# Antibody Fv substitutions against an Actinomycetota cupin

Target, a cupin from Actinomycetota: MKPELKSLDEPDQTPDLPRSIVQVVTLDGHSIMRLELEEGWRWSNDWRPVVKTASCRVPHDGLILSGTLHFEMDDGSSIDCTPGTVYSIPAGHDAWVVGAEPVRAIHWSHPSSK

Starting Fv: VH: QVQLVQSGAEVKKPGASVKVSCKASGYIYSGSRYHWVRQAPGQGLEYMGWIIRRYGYINYAQKFQGRVTMTRDTSISTVYMEVRRLRSDDTAVYYCATRVDFDYVWGQGTLVTVSS VL: DIVMTQSPSSLSASVGDRVTITCRASQNVFNFVHWYQHEPGKAPKLLIYATDNLAGGVTSRFSGSGSGTDFTLTISTLQPEDFATYYCLQKLGKPYTFGGGTKVDIK

The predicted pose of the binder on its target:
């Protein structure tokens, strides 16, 4: 395997999702996503009409760069993710931006993720 | 209520450049994509690319890479699309569009005619 | 580029007919397909966003379906104002791309 280099400024995909900026690169089967979520963004309001599941079914490994992102799991448990936090969120959740600051984050997939 | 107002029609000679403006009135989320689409006479719609006003992130369709430049001026809520080295087959109506909620607002279109 | 293959390229129909237009993506585009109506001299009009959501102010005789690579626009009861050209558009890849269009003419 040779090293591979990609820039999130020149992404492979730019899915058009409401109230957000989403830029995706794929490296050796891994997806890395840079995202910005507008103040007041909520997955169930803004992304659900496009994704078409009752809750987000994609597990997230991620890092918050700025802002606070709240996750609410289907089982009712919840967590606030603040700048500098690294998190792993299981499938089956809603999420929203807390406060007035937009969320900037990096999310990535694990090669064996389901 | 959001409107997009484009600059007026232009007539150009082959080899020249044209720069079309698209000014937003009303509030648009600064992270929204501004899309550029054109339609040549007798042809279908052709997607040219997008720009995000806030950051200047840009996507060009491969056909236009190297000949089209998209820019913005955030102080006047305006985006620009410039086509260089014009050819007669660049004659088209050029549209800008942006998302507002779950709908799209379109500019009125700018006719660019390229003739000798 | 993601190729959007739209069929038919044209059709003739009468008022009251049910019209079905299809669009096939060259790769999975999930639900990132939109349908537009276009008349020459006017800006395109969004009918359906994200596969099957009716855009604001659009009559319910328009509907969309599909997922992944195969998508359909249906006009349940064609009206005189529906004689236009229809385009699918994918907004996932780089670049976004239109289908070739389907012109709906009066029979």
């Amino acid at each position: 395997m040779k090293p591979e280099l990609k820039s999130l400024d020149e992404p492979d995909q730019t899915p058009d999702l409401p109230r957000s900026i989403v830029q995706v690169v794929t490296l050796d089967g891994h997806s890395i996503m840079r995202l910005e979520l507008e103040e007041g963004w909520r997955w169930s309001n803004d992304w659900r009409p496009v994704v078409k599941t009752a809750s987000c079914r994609v597990p997230h490994d991620g890092l918050i760069l700025s802002g606070t992102l709240h996750f609410e799991m289907d089982d009712g448990s919840s967590i606030d993710c603040t700048p500098g936090t690294v998190y792993s969120i299981p499938a089956g959740h809603d999420a929203w931006v807390v406060g007035a600051e937009p969320v900037r984050a990096i999310h990535w997939s694990h090669p064996s993720s389901k | 209520q959001v409107q997009l107002v484009q600059s007026g029609a232009e007539v150009k000679k082959p080899g020249a450049s044209v720069k079309v403006s698209c000014k937003a009135s009303g509030y648009i989320y600064s992270g929204s994509r501004y899309h550029w689409v054109r339609q040549a006479p007798g042809q279908g719609l052709e997607y040219m690319g997008w720009i995000i006003r806030r950051y200047g992130y840009i996507n060009y369709a491969q056909k236009f890479q190297g000949r089209v430049t998209m820019t913005r001026d955030t102080s006047i809520s305006t985006v620009y699309m410039e086509v260089r080295r014009l050819r007669s087959d660049d004659t088209a109506v050029y549209y800008c569009a942006t998302r507002v909620d779950f709908d799209y607002v379109w500019g009125q279109g700018t006719l660019v005619t390229v003739s000798s | 580029d993601i190729v959007m293959t739209q069929s038919p390229s044209s059709l003739s129909a009468s008022v009251g007919d049910r019209v079905t237009i299809t669009c096939r993506a060259s790769q999975n585009v999930f639900n990132f397909v939109h349908w537009y109506q276009h008349e020459p001299g006017k800006a395109p009009k969004l009918l359906i966003y994200a596969t099957d959501n009716l855009a604001g102010g659009v009559t319910s005789r328009f509907s969309g379906s599909g997922s992944g690579t195969d998508f359909t626009l249906t006009i349940s009861t064609l009206q005189p104002e529906d004689f236009a050209t229809y385009y699918c558009l994918q907004k996932l890849g780089k670049p976004y791309t239109f289908g070739g269009g389907t012109k709906v003419d009066i029979k």

The site ran along the target's D9–R19 loop and took in strand residues I21, Q23 and E36, loop residue E38, and the P49–K52 stretch. VH covered the strands, VL covered P49–K52 with help from VH F102, and both chains met the loop around T14 and D16.

Nothing was measured: all structures and outcomes here came from computational prediction. Binder residues carry a VH or VL label and are numbered sequentially along each chain, while unlabelled residues belong to the target. Each step was built on the current lead, initially the starting Fv.

## 1. VH Y57K, VL F32S, VL L92V

Due to these substitutions, the predicted interaction was severely undermined. VH Y57 had rested on Q23, VL F32 on P15, L17 and V50, and VL L92 on Q13 and P15. The variant could not be placed reliably on the target, so its contacts were unknown. Shrinking hydrophobic side chains around P15 may have contributed.

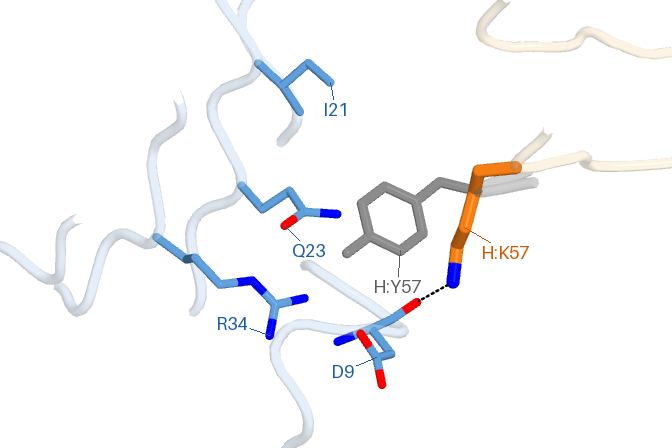
VH Y57K near D9, I21, Q23 and R34, with the old side chain gray, the new one orange and target residues blue. Here and below, any dashes link polar atoms that lie close in one sampled model; a bond that most other predictions lack is treated as absent in the text.

## 2. VH R33K, VL D52V, VL G93L

When these substitutions entered the current lead, predicted binding declined sharply. VH R33 had formed a salt bridge with D16 and a hydrogen bond to the T14 backbone, and lysine kept neither despite its charge. VL V52 could not replace the salt bridge to K52. New packing of VL L93 on Q13 evidently did not compensate.

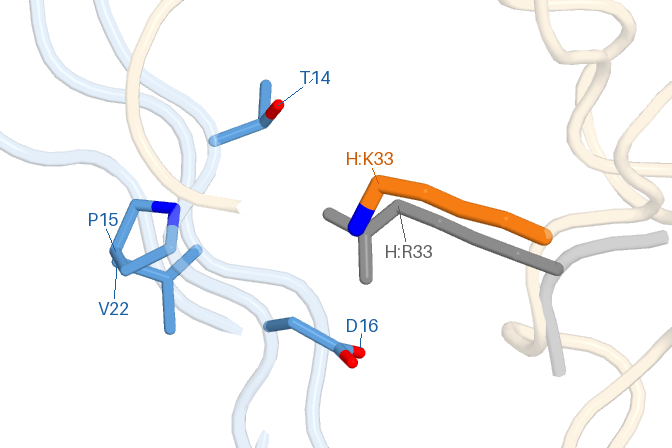
VH R33K beside T14, P15, D16 and V22.

## 3. VH Y29P, VH R54K, VL N31Y

In this variant, predicted recognition was about equal to that of the current lead, which was retained. VH P29 gave up packing on R19 and E38, and VH K54 lost the salt bridge to E36. VL Y31 still lay against K52 but dropped the hydrogen bond to the V50 backbone. These contacts appeared dispensable.

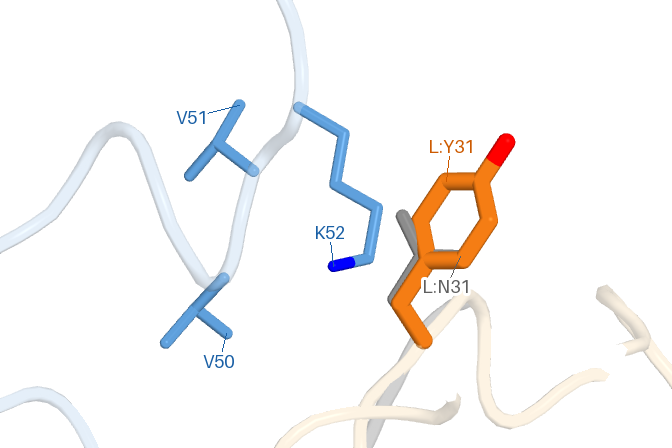
VL N31Y beside V50, V51 and K52.

## 4. VH Y29F, VH R33V, VL L92F

In a word, the prediction for this set was worse. VH F29 packed on I21, E36 and E38, but the short, nonpolar VH V33 reached neither T14 nor D16. VL F92 kept Q13 while losing P15 and the backbone hydrogen bond with T14. A looser hold on the loop was the likely cost.

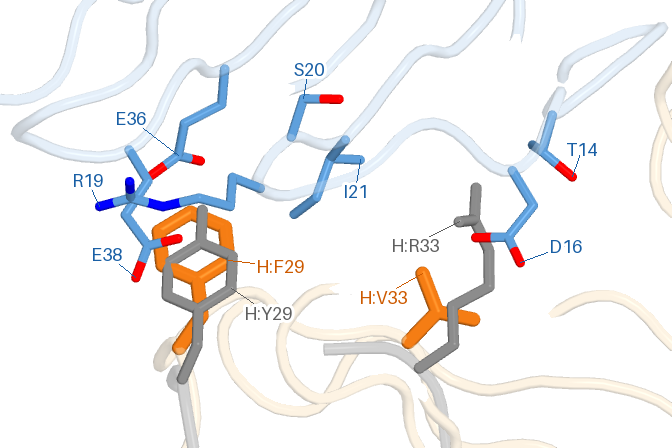
VH Y29F and VH R33V with T14, D16, R19, S20, I21, E36 and E38.

## 5. VH R33N, VH R99Y

This pair weakened the modelled interaction. Both arginines had formed salt bridges with D16. VH N33 made no lasting contact and VH Y99 packed on P18 instead, suggesting that an aromatic contact was a poor trade for positive charge around the aspartate.

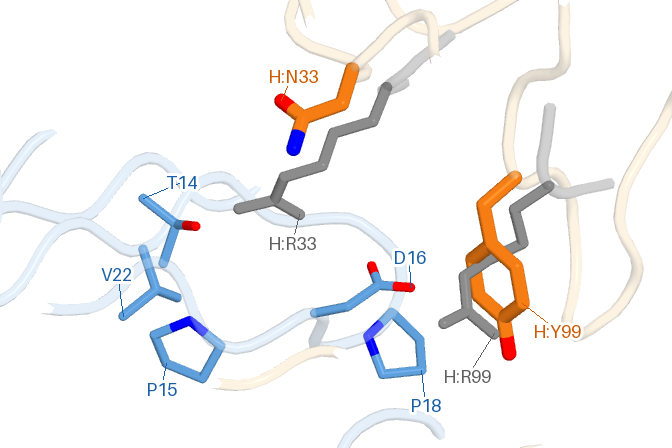
VH R99Y and VH R33N with T14, P15, D16, P18 and V22.

## 6. VH Y29P, VH R54Y

With this pair introduced, predicted binding held roughly steady, and the current lead stayed. VH P29 only grazed E38, and VH Y54 lost the salt bridge to E36 without finding another partner. As in step 3, neither original side chain seemed essential.

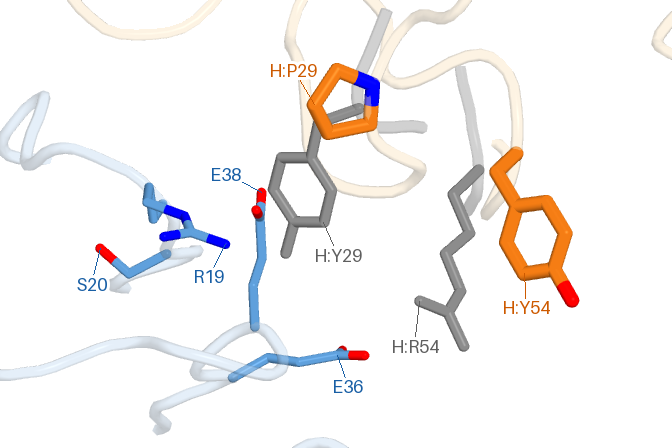
VH Y29P and VH R54Y near R19, S20, E36 and E38.

## 7. VH R33L, VH Y104K, VL N31E

This variant was predicted to recognize the target far more poorly than the current lead. VH L33 lost T14 and D16, and VH K104 did not reproduce the tyrosine's hydrogen bond to D16. VL E31 lay against K52 without forming a salt bridge and lost the bond to the V50 backbone. Stripping partners from D16 again looked costly.

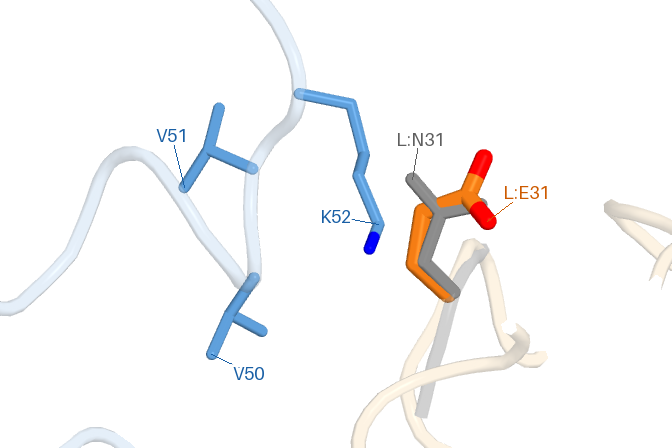
VL N31E beside V50, V51 and K52.

## 8. VH W50S, VL K94R

The computed verdict on this pair was better, and it became the current lead. VL K94 had only brushed E10–D12, whereas arginine packed on E10 and P11 and hydrogen-bonded to the P11 backbone. Its broad guanidinium group plausibly suited this acidic stretch. VH S50 gave up the tryptophan's packing on T14, while VL F32 gained contact with D16. Neither substitution was tested alone.

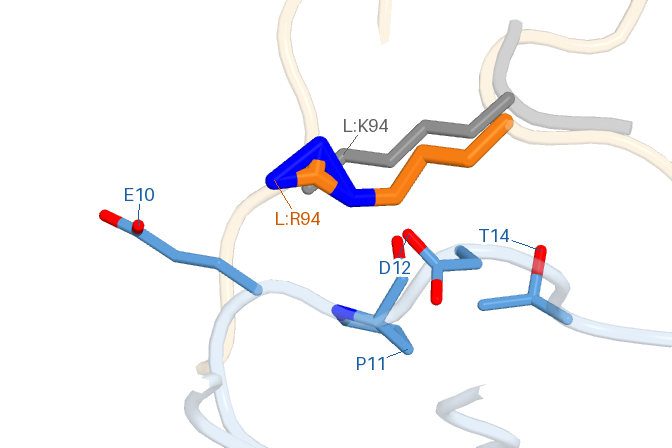
VL K94R beside E10, P11, D12 and T14.

## 9. VH Y29F, VH Y55H

These substitutions left the predicted interaction essentially undisturbed and were not kept. In the current lead, VH Y29 hydrogen-bonded to E36; phenylalanine lacked the hydroxyl and packed on S20 and E38. VH H55 lost the packing on I21 and E36 but preserved the hydrogen bond to E36, which may have been enough.

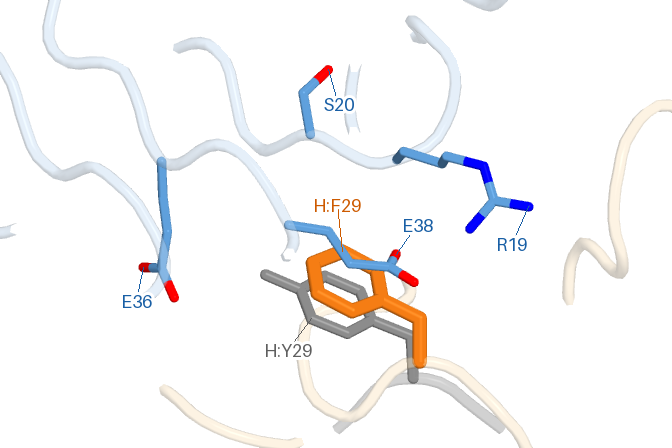
VH Y29F near R19, S20, E36 and E38.

## 10. VH Y55R, VL R94N, VL Y96T

When these were introduced, predicted binding barely changed, so the current lead remained. VH R55 formed a salt bridge with E36 but sat near the like-charged R104. VL N94 kept the hydrogen bond to the P11 backbone and added a main-chain bond with D12, so positive charge seemed optional there. VL T96 lost the bond to the T14 backbone. Gains and losses may have cancelled.

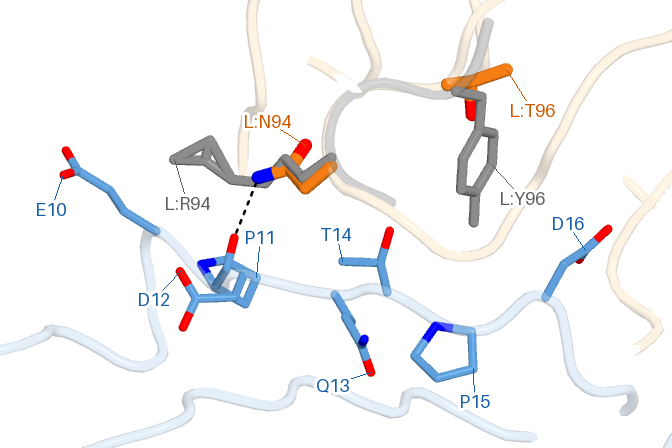
VL R94N and VL Y96T along the target loop from E10 to D16.

## 11. VL A50P, VL D52N, VL R94L

In this variant, modelled recognition fell far below that of the current lead. VL P50 still packed on V50, but the backbone hydrogen bond to K52 disappeared, and VL N52 reduced the K52 salt bridge to a hydrogen bond. VL L94 left E10 and P11 for T14. Polar anchors were thus eroded at two separate places, and either could have mattered.

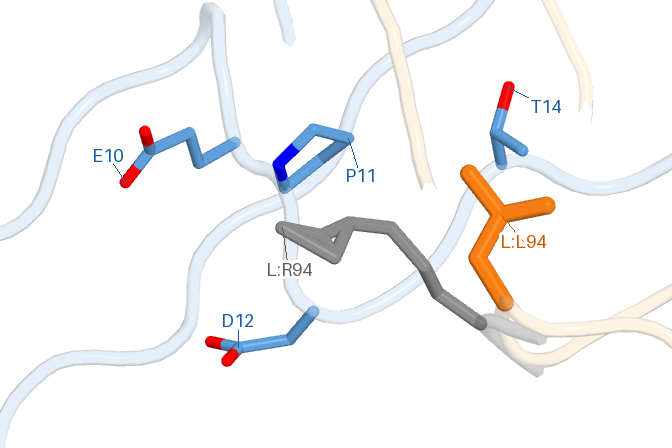
VL R94L beside E10, P11, D12 and T14.

## 12. VH F102Y, VL D52P

Put briefly, this pair was predicted to be much worse. VH Y102 kept P18, left P49, and hydrogen-bonded to D46 and the N45 backbone. VL P52 lost the salt bridge to K52, which also slipped away from VL N31 and VL A50, though it gained a bond from VL N53. As in steps 2 and 11, disruption around K52 was a likely cause.

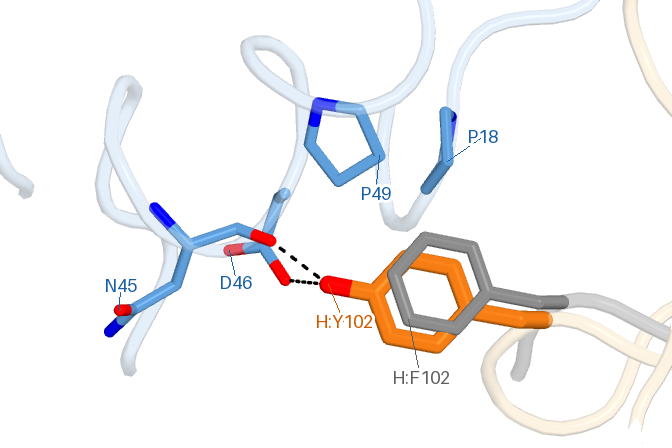
VH F102Y among P18, N45, D46 and P49.

## 13. VH Y29F, VH R99P, VL G93T

Due to this set, the predicted interaction was greatly weakened. VH F29 lost the hydrogen bond to E36, a loss tolerated in step 9. VH P99 abandoned both the D16 salt bridge and packing on P18. VL T93 scarcely met the target, and neighbouring VL R94 lost its bond to P11. Positions VH 99 and VL 93 were therefore the stronger suspects.

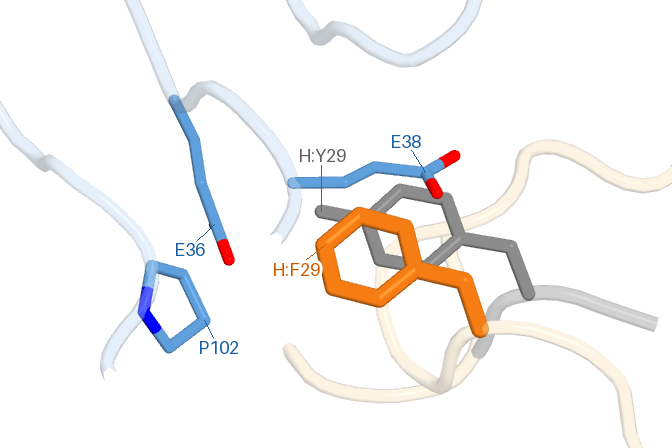
VH Y29F near E36, E38 and P102.

## 14. VH N59T, VH R99Y, VL F32L

When these entered the current lead, predicted binding declined. VH position 59 had little contact before or after. VH Y99 kept P18 but lost the D16 salt bridge, and VL L32 held P15 and V50 without spanning D16 and L17 as the aromatic ring had. A new salt bridge from VL R94 to E10 apparently could not offset these losses.

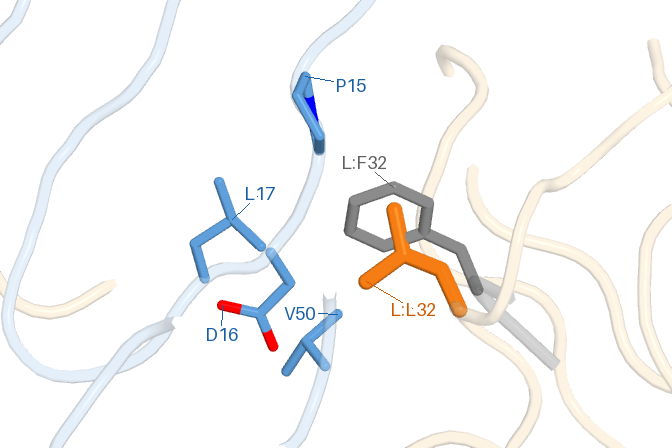
VL F32L beside P15, D16, L17 and V50.

## 15. VH F102L, VL G93T

This variant showed poorer predicted recognition than the current lead. VH L102 packed on P18 but no longer reached P49. VL T93 again added no firm contact, and VL R94 lost its packing on P11. Glycine's flexibility may have helped position that neighbour, although the smaller side chain at VH 102 could equally have been responsible.

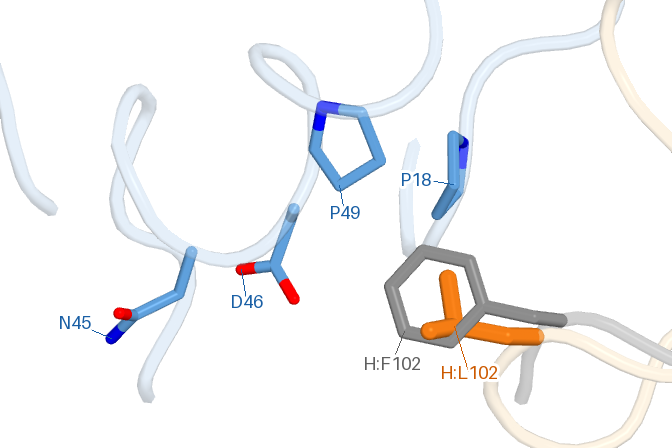
VH F102L among P18, N45, D46 and P49.

## 16. VH G31T, VH R54Y, VL K91A

In a word, the prediction was better, and this variant became the current lead. VH G31 had only skimmed I21. Threonine packed on R19, S20, I21 and E38 and hydrogen-bonded to E38 and the S20 backbone, making it the likeliest contributor, though it was not tested alone. VH Y54 again gave up the E36 salt bridge. VL A91 lost its salt bridge to D16 but kept the main-chain bond, and VL H34 gained a hydrogen bond to D16.

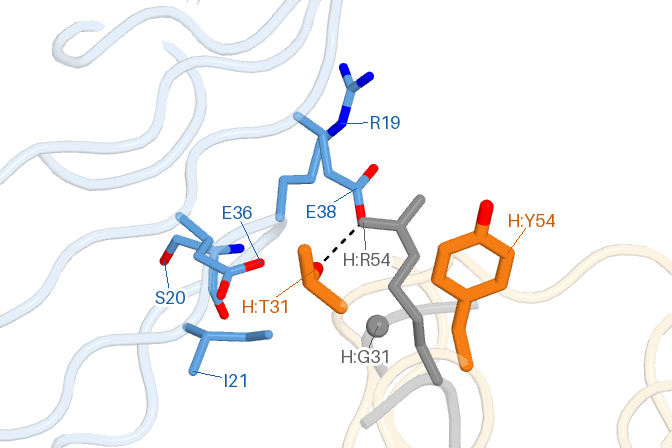
VH G31T and VH R54Y with R19, S20, I21, E36 and E38.

## 17. VH Y55W, VL G93P

This pair severely undermined the predicted interaction. VH W55 kept the hydrogen bond to E36 but packed on R104 in place of I21. VH T31 lost its packing on S20 and I21, and VH F102 lost P49, suggesting a shifted pose. VL P93 stayed as marginal as glycine had been, so its contacts did not reveal whether it contributed.

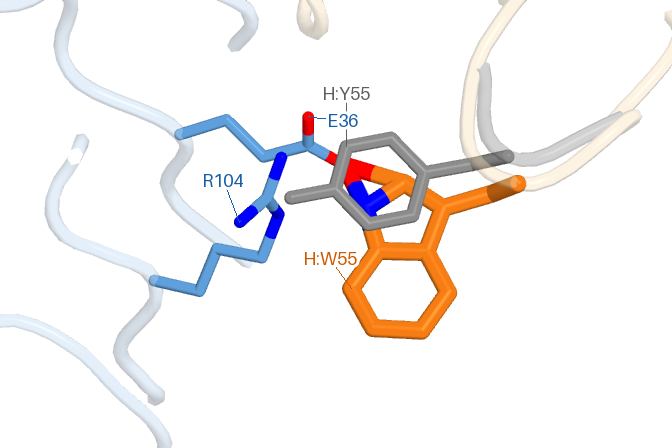
VH Y55W near E36 and R104, with the old binder laid onto the new pose.

## Final design

The best design came from step 16 and carried VH G31T, VH W50S, VH R54Y, VL K91A and VL K94R. It was predicted to bind better than the starting Fv, with a confidently modelled interface.

Final Fv: VH: QVQLVQSGAEVKKPGASVKVSCKASGYIYSTSRYHWVRQAPGQGLEYMGSIIRYYGYINYAQKFQGRVTMTRDTSISTVYMEVRRLRSDDTAVYYCATRVDFDYVWGQGTLVTVSS VL: DIVMTQSPSSLSASVGDRVTITCRASQNVFNFVHWYQHEPGKAPKLLIYATDNLAGGVTSRFSGSGSGTDFTLTISTLQPEDFATYYCLQALGRPYTFGGGTKVDIK

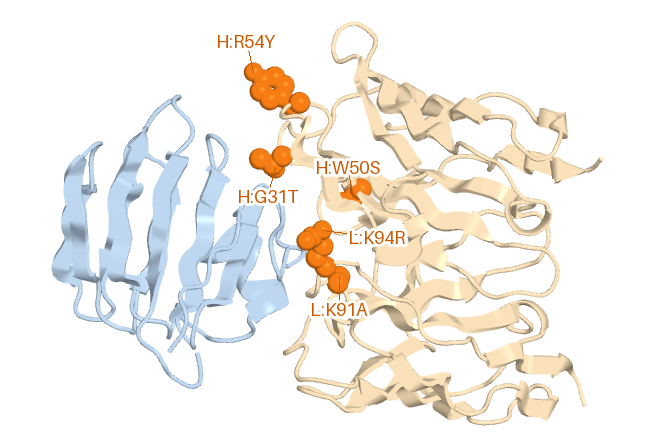
The final complex, with the target pale blue, the binder pale orange and side chains that differ from the start as orange spheres.

## What the predictions favored

Because substitutions always came in groups, these preferences were inferences. The predictions favored surrounding D16 with the positive charge of VH R99 and hydrogen bonds from VH Y104, VL H34 and the VL 91 backbone. Arginine was also preferred at VH 33, although in the final model it only packed on T14. K52 called for an acidic partner, VL D52, supported by the VL A50 backbone.

Phenylalanines at VL 32 and VH 102 suited the nonpolar surface of P15, L17, P18, P49 and V50, with VL L92 covering Q13 and P15. At the edges, the predictions favored a small polar threonine at VH 31 and a hydrogen-bonding side chain, arginine or asparagine, at VL 94. VH 29 and VH 54 were tolerant, and VH 55 accepted histidine or arginine facing E36.

The changes to avoid were replacing VH R33 or VH R99, neutralizing VL D52, shrinking the central hydrophobic residues and adding a side chain at VL G93. Every variant containing one of these was predicted to bind less well.